The surface that this antibody Fv covered on its target, a DUF3168 domain-containing protein from Mobiluncus, ran from a helical patch across a loop to neighboring strands. The heavy chain (HC) lay over the helices and loop, and the light chain (LC) over the strands. All structures and binding outcomes here are predictions, with no experimental measurements behind them.

Target sequence: MFTLEPARETARNLNTIFTRTQTRAIATLDPTEVTPGVHANRVIALVTAPDYTFTGTSVFEAEWEIWLIAPGAQDIETAWETLETTLEVFRQTYQVTQVKSATYQPANGASFPALICSFETVHTTNQ

Starting design: VH: EVQLVQSGAEVKKPGSSVKVSCKASGGTFLLSSISWVRQAPGQGLEWMGGIIIVLEIINYAQKFQGRVTITADESTSTAYMELSSLRSEDTAVYYCARNNQIGLSYLASWGQGTLVTVSS VL: NFMLTQPHSVSESPGKTVTISCTRSSGSITSRPLYWYQQRPGSAPTTVIYRYDKRASGVPDRFSGSIDSSSNSASLTISGLKTEDEADYYCQSYDVIRKSVVFGGGTKLTVL

The predicted pose of the binder on its target:
């Protein structure tokens, strides 16, 4: 099932990077993990399904918008500083083409400050 | 800001091995993706392989598979390329190069090169 | 796998314009980013154009990059040629299947 594997691989790679750089962040595909993660004082990198473009029989590009969601219950300046540390590691990982300020609104509960990061990756179907 | 400094020139006999070092300064070494590229006298650039350090991923060009070993040492911020079973056609300048992001597809910064001469 | 083909050499007079081609043998030229490097004698390569058409920092605006999908090629164009532009030029792309960097054969630019 190649449509989900790029997202799983991206989350695994991000978690390896966050762990080895001692960045207080966790990547997840599961939106229900956002609120518990930010309450544990971590940035959550929410990995969603990318847009796919097939460039060959066995090659495709994934276009990502990944949310970096800050820990809650802080003022805006503190939330921005928390996101900036994680964003610096993220920008060294991917060639980020755009960063947009956003507010993440879970189905229930408080909203959280966030950055939406855009970039591209390339994959093969036998990965 | 990012600088790559390579070990000095070497003269080797056929059948031996050479290990070239590439010390990185500036930036975060753990997040480096470092390629090795060689250039025989009067010839073009030839990619040999590369390492994505944080992910522990190493890719080798098919031509060099089995003869080349690429490693990295985080404690010294140094990448290494070792080429075994040297032949006279391995005489070349060997470059390391670093991407400006994770991955091996772009060579943003280059070391100064290391001349390896293989002669009997 | 694919190859990137460049002319072996080009020459032109100071003040004139030269174009160096880079043709991809299979798969689309647009499938992966393409880069141009300049290498002066005795020196390591440096980036001139990244991602098809973007000039690297410090590169004069007389250098430009373009693509032509119909001929499956990229081009490096240098206008207002100066003697310091005399160098070898390489295009480069990436083979996702082999997970390998691919260089063009290189083009020696002589400024007469």
């Amino acid at each position: 099932m190649f449509t989900l594997e790029p997202a799983r691989e991206t989350a695994r790679n991000l978690n390896t990077i966050f762990t080895r750089t001692q960045t207080r962040a966790i990547a997840t595909l599961d939106p229900t993990e956002v609120t518990p993660g930010v309450h544990a004082n971590r940035v959550i990198a929410l990995v969603t399904a990318p847009d796919y473009t097939f460039t060959g029989t066995s090659v495709f590009e994934a276009e990502w918008e990944i949310w970096l969601i800050a820990p809650g219950a802080q003022d805006i300046e503190t939330a921005w500083e928390t996101l900036e540390t994680t964003l610096e590691v993220f920008r060294q990982t991917y060639q980020v083409t755009q960063v947009k300020s956003a507010t993440y609104q879970p189905a229930n509960g408080a909203s959280f400050p966030a950055l939406i990061c855009s970039f591209e990756t390339v994959h093969t179907t036998n990965q | 800001e990012v600088q790559l400094v390579q070990s000095g020139a070497e003269v080797k006999k056929p059948g031996s091995s050479v290990k070239v070092s590439c010390k990185a300064s500036g930036g975060t070494f753990l997040l480096s993706s470092i390629s090795w590229v060689r250039q025989a006298p009067g010839q073009g650039l030839e990619w040999m392989g590369g390492i994505i350090i944080v992910l522990e991923i190493i890719n080798y060009a098919q031509k060099f598979q089995g003869r080349v070993t690429i490693t990295a040492d985080e404690s010294t911020s140094t990448a290494y390329m070792e080429l075994s079973s040297l032949r006279s056609e391995d005489t070349a300048v060997y470059y390391c190069a670093r991407n400006n992001q994770i991955g091996l597809s772009y060579l943003a910064s280059w070391g100064q090169g290391t001349l390896v001469t293989v002669s009997s | 796998n694919f190859m990137l083909t460049q002319p072996h050499s080009v020459s032109e007079s100071p003040g004139k314009t030269v174009t160096i081609s880079c043709t991809r043998s299979s798969g689309s030229i647009t499938s992966r980013p393409l880069y141009w490097y300049q290498q002066r004698p005795g020196s390591a390569p440096t980036t001139v154009i990244y991602r098809y058409d973007k000039r690297a920092s410090g590169v004069p605006d007389r250098f430009s990059g373009s693509i032509d999908s119909s001929s499956n090629s990229a081009s490096l164009t240098i206008s207002g040629l100066k003697t310091e532009d005399e160098a070898d030029y390489y295009c480069q792309s990436y083979d996702v299947i082999r997970k390998s960097v691919v260089f063009g054969g290189g083009t020696k630019l002589t400024v007469l």

Numbering is sequential along each chain, and binder residues carry HC or LC. Each trial mutated the parent, the best design up to that point.

Trial 1, HC L30->Q + LC V96->H, was predicted to be strongly unfavorable. The CDR-H1 leucine had rested against target R20, and the CDR-L3 valine against target V59, V122 and T124. The variant could not be placed reliably. Both mutations made nonpolar contacts polar, so either could have been responsible.

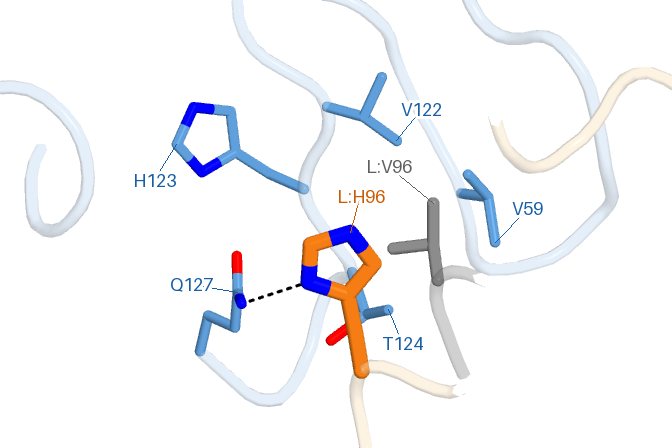
LC V96->H beside target V59, V122 and T124, with the old side chain gray, the new one orange and target residues blue. Here and below, any dashes link polar atoms that lie close in one sampled model; the text follows the consensus of the predictions, so the two can differ.

In trial 2, the HC L31->I + HC L55->K variant was predicted to associate far less readily than the parent. HC L31 had touched target T21 and Q92, while HC L55, in CDR-H2, had lain along helical target residues N13 and T16. No dependable binding mode emerged, and the altered branching and added charge could not be judged separately.

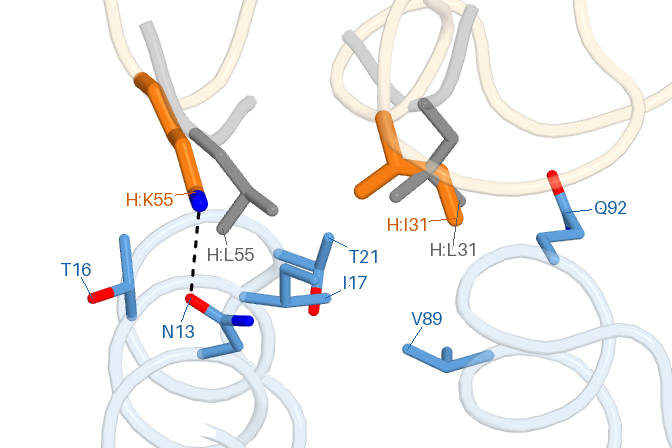
HC L31->I + HC L55->K near target N13, T16, T21 and Q92.

Following HC Q101->F in trial 3, the binder was expected to bind far more tightly, and it became the parent. This CDR-H3 position gave up a hydrogen bond to the backbone of target Q95 but extended its packing from target Y94 and Q95 to T93. LC Y50 also gained a hydrogen bond to target Q95. A broad ring apparently suited this helix-to-loop junction better than a flexible amide.

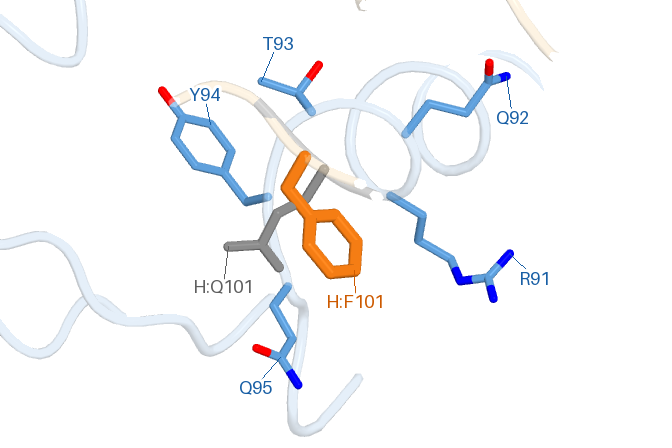
HC Q101->F beside target T93, Y94 and Q95.

Trial 4, HC F101->L + LC Y50->F, was computed to be unfavorable. Leucine still reached target T93, Y94 and Q95, and added Q92. Without its hydroxyl, framework position LC 50 lost its hydrogen bond and only grazed target Q95, while LC S31 left target T55. Either the missing ring or the missing hydroxyl could have mattered.

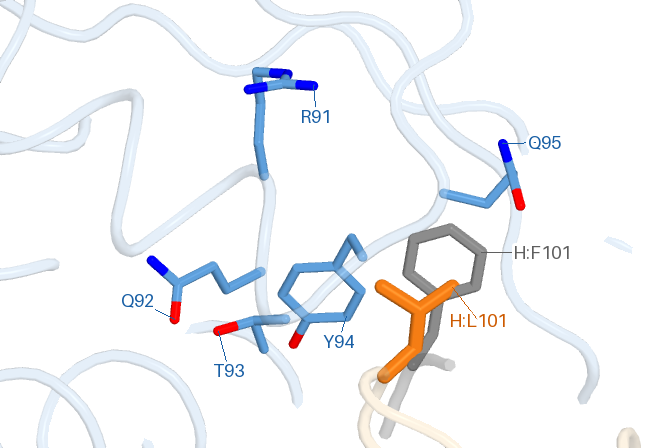
HC F101->L beside target Q92, T93, Y94 and Q95.

In trial 5, the LC Y50->Q variant was predicted to associate about as readily as the parent, which was retained. Glutamine kept neither the hydrogen bond nor the packing with target Q95. That contact therefore seemed dispensable, pointing to the lost HC ring as the likelier problem in trial 4.

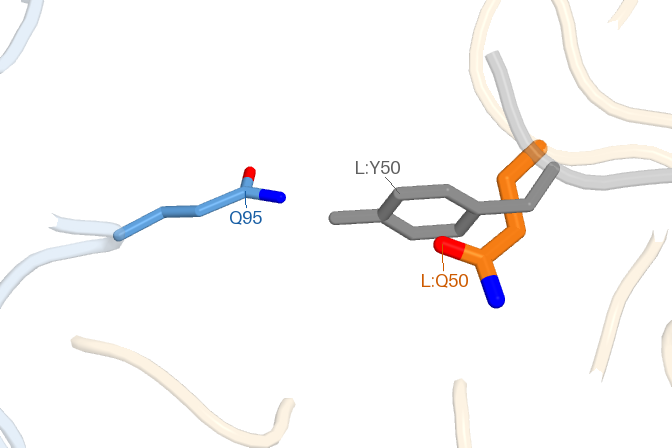
LC Y50->Q shown with target Q95.

Following HC N99->D + HC F101->Y in trial 6, binding was expected to tighten, and both mutations were carried forward. HC 99, in CDR-H3, had no lasting target contact before or after, and tyrosine covered target T93, Y94 and Q95 as phenylalanine had. The contacts did not explain the gain, and neither mutation could be credited alone.

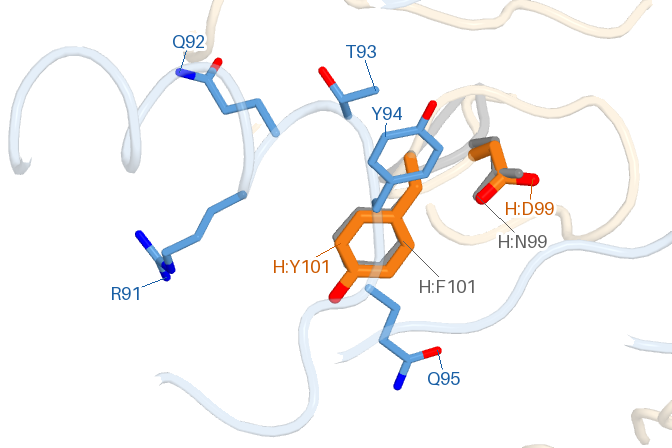
HC N99->D + HC F101->Y with target T93, Y94 and Q95.

Trial 7, HC Y101->I, was predicted to be highly unfavorable. Isoleucine held on to target Y94 and Q95 but no longer reached T93. LC S31, R32 and Y50 also lost their respective interactions with target T55, E61 and Q95, suggesting that the ring helped seat both chains.

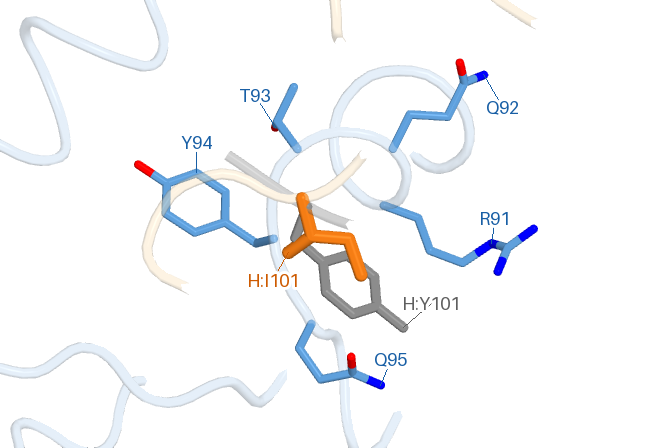
HC Y101->I near target T93, Y94 and Q95.

In trial 8, the LC R32->W variant was modelled as associating less readily than the parent. Tryptophan preserved this CDR-L1 position's contact with target V122 but could not replace its salt bridge to target E61. LC Y50 lost its hydrogen bond, and LC V96 left target V59. A new salt bridge between LC R51 and target E120 apparently did not compensate.

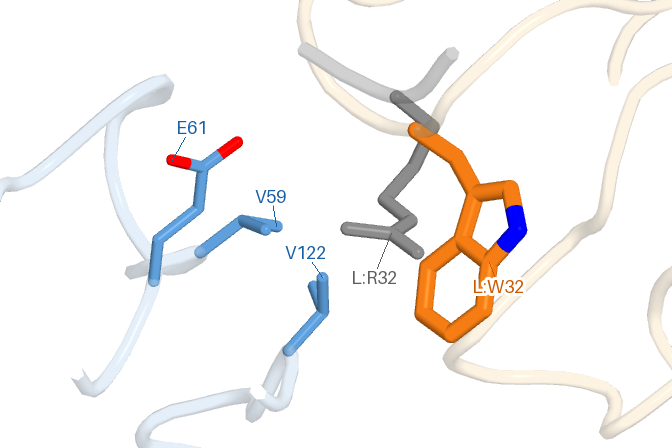
LC R32->W beside target V59, E61 and V122.

Following LC V96->T in trial 9, the binder was expected to hold the target less tightly. Threonine resembles valine in shape, with a hydroxyl replacing a methyl, yet it kept target T124 while losing V59 and V122. LC interactions with target T55, E61 and Q95 also lapsed. The target's valines probably preferred a fully nonpolar partner.

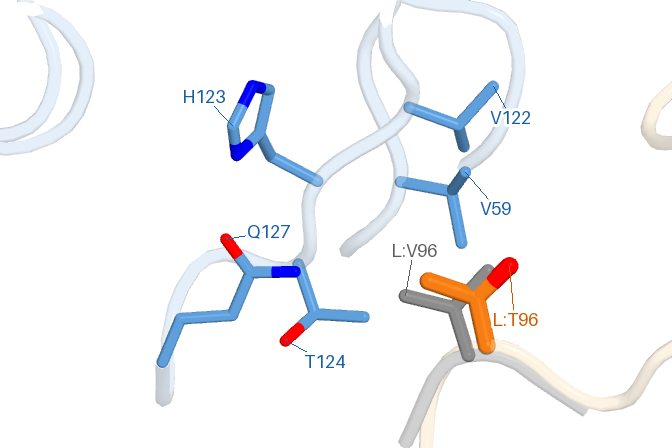
LC V96->T near target V59, V122 and T124.

Trial 10, HC L55->H + LC R32->S, was computed to be very unfavorable. It removed both the leucine lying on target N13, T16 and I17 and the arginine paired with target E61. With no trustworthy structure for the variant, the damage could not be apportioned.

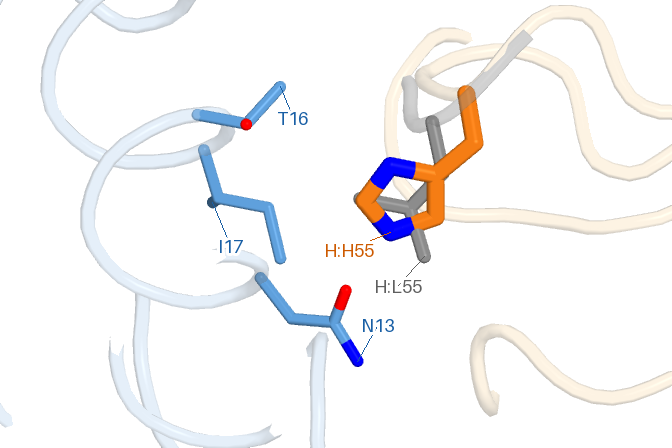
HC L55->H beside target N13, T16 and I17.

In trial 11, the HC I102->R variant was predicted to associate much less readily than the parent. This CDR-H3 isoleucine had packed against target T93, their backbones joined by a hydrogen bond. Arginine merely brushed target T93 and Q95, and HC contacts with target T21, Q92 and Y94 were lost. Even a backbone bond, it seemed, depended on a side chain that fitted.

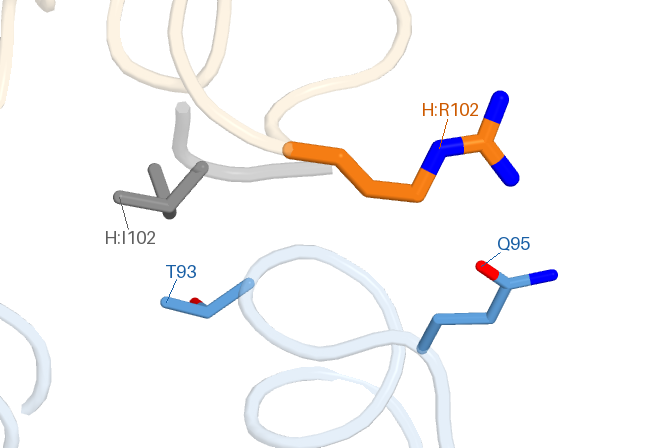
HC I102->R shown with target T93 and Q95.

Following LC P33->H in trial 12, tighter binding was predicted, and this variant became the parent. The CDR-L1 proline had made no persistent contact, whereas histidine hydrogen-bonded to target E120. LC S31 traded packing on target T55 for a backbone hydrogen bond, LC T30 bonded to the same backbone, and LC R51 bonded to target Q95. Besides supplying a polar group, replacing proline may have let the loop settle differently.

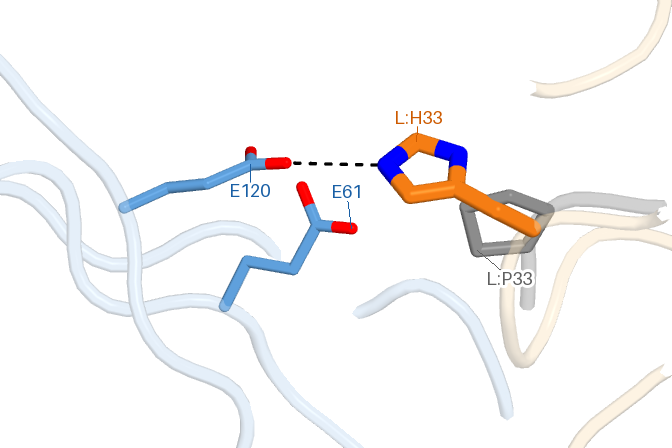
LC P33->H beside target E61 and E120.

Trial 13, HC L55->W, was predicted to be severely unfavorable. Leucine had fitted against target N13 and T16, but the tryptophan variant found no convincing position. The indole was plausibly too bulky for this spot on the helix.

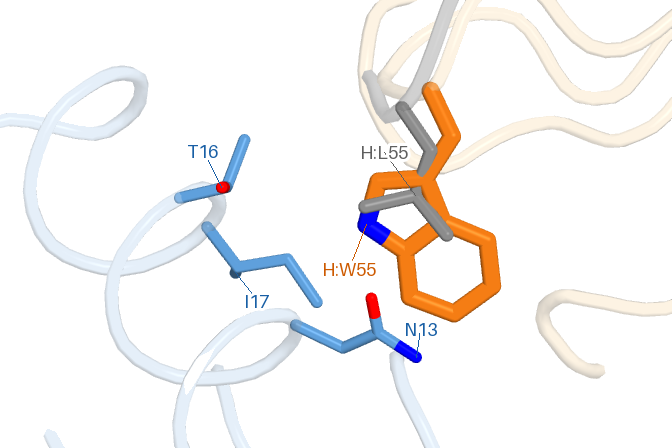
HC L55->W near target N13, T16 and I17.

In trial 14, the HC V54->F variant was computed to associate far less readily than the parent. The CDR-H2 valine had nestled against target I17 and R20, with its backbone hydrogen-bonded to that arginine. No reliable complex resulted, perhaps because the larger ring prevented so close an approach.

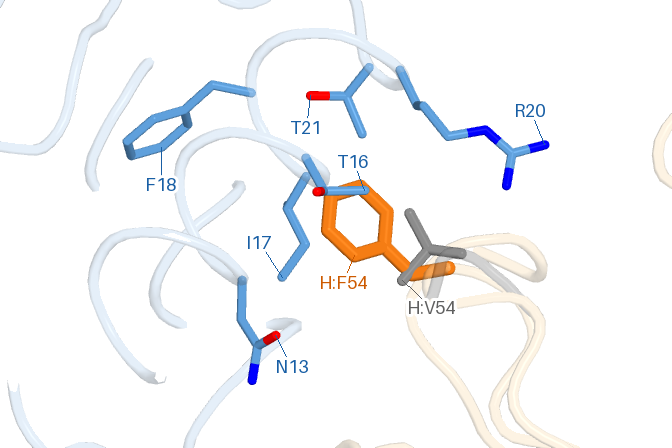
HC V54->F laid onto the parent's pose, with target I17, R20 and T21.

Following HC L31->F + HC Y101->H in trial 15, binding was expected to weaken. Phenylalanine spread from target Q92 to T21 and T93, histidine kept tyrosine's neighbors, and HC E56 gained packing against target R20. However, hydrogen bonds from HC T28 to target Q92 and from LC H33 to target E120 disappeared. Those losses may have outweighed the wider packing, though neither mutation was tested alone.

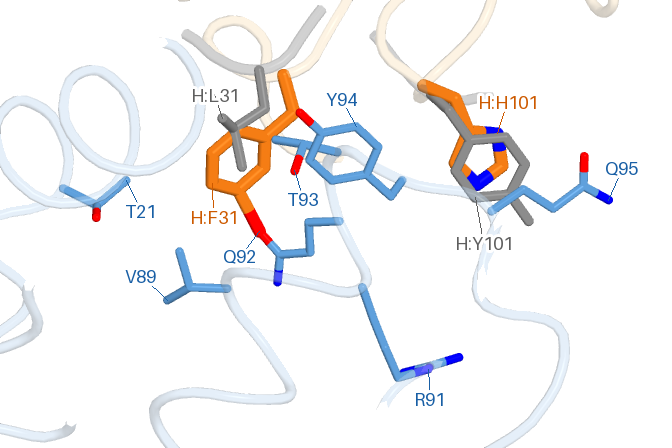
HC L31->F + HC Y101->H with target T21, Q92, T93, Y94 and Q95.

Trial 16, HC L55->I, was predicted to be unfavorable. Both isomers touched target N13 and T16, so the contacts left the difference unexplained. Branching closer to the backbone may have matched the helix less well.

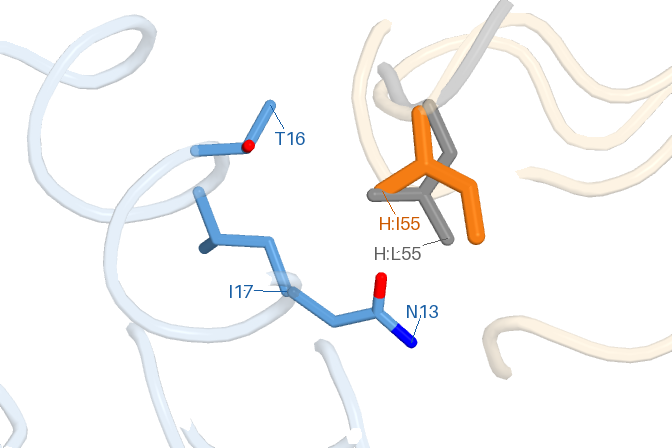
HC L55->I beside target N13, T16 and I17.

The best design overall came from trial 12. It carried HC N99->D + HC Q101->Y + LC P33->H and was predicted to bind far better than the starting design.

Final design: VH: EVQLVQSGAEVKKPGSSVKVSCKASGGTFLLSSISWVRQAPGQGLEWMGGIIIVLEIINYAQKFQGRVTITADESTSTAYMELSSLRSEDTAVYYCARDNYIGLSYLASWGQGTLVTVSS VL: NFMLTQPHSVSESPGKTVTISCTRSSGSITSRHLYWYQQRPGSAPTTVIYRYDKRASGVPDRFSGSIDSSSNSASLTISGLKTEDEADYYCQSYDVIRKSVVFGGGTKLTVL

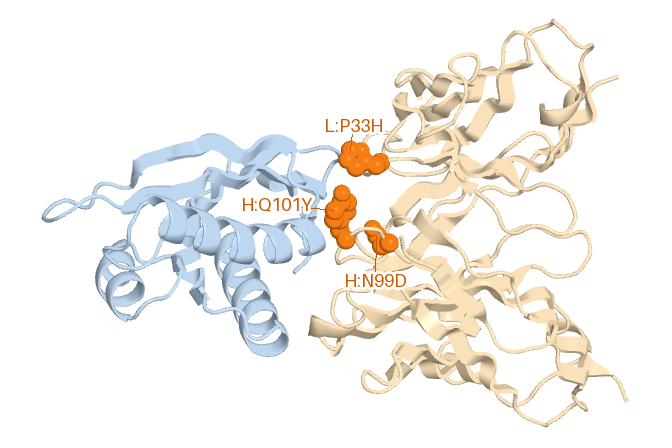
The whole final complex, with the target pale blue, the binder pale orange and the side chains that differ from the start as orange spheres.

At the target's T93 to Q95 junction, the predictions favored phenylalanine or tyrosine at HC 101, the tyrosine accompanied by HC D99, and isoleucine over arginine at HC 102. Along the helix from target N13 to T21, they favored valine at HC 54 and leucine at HC 55. HC E56 and E74 formed salt bridges with target R20 there, but were never varied. On the strands, they favored nonpolar LC V96 against target V59 and V122, arginine at LC 32 for target E61, and histidine at LC 33 for target E120. They argued against bulky rings at HC 54 or 55, an aliphatic residue at HC 101, polarity at LC 96 and loss of the positive charge at LC 32.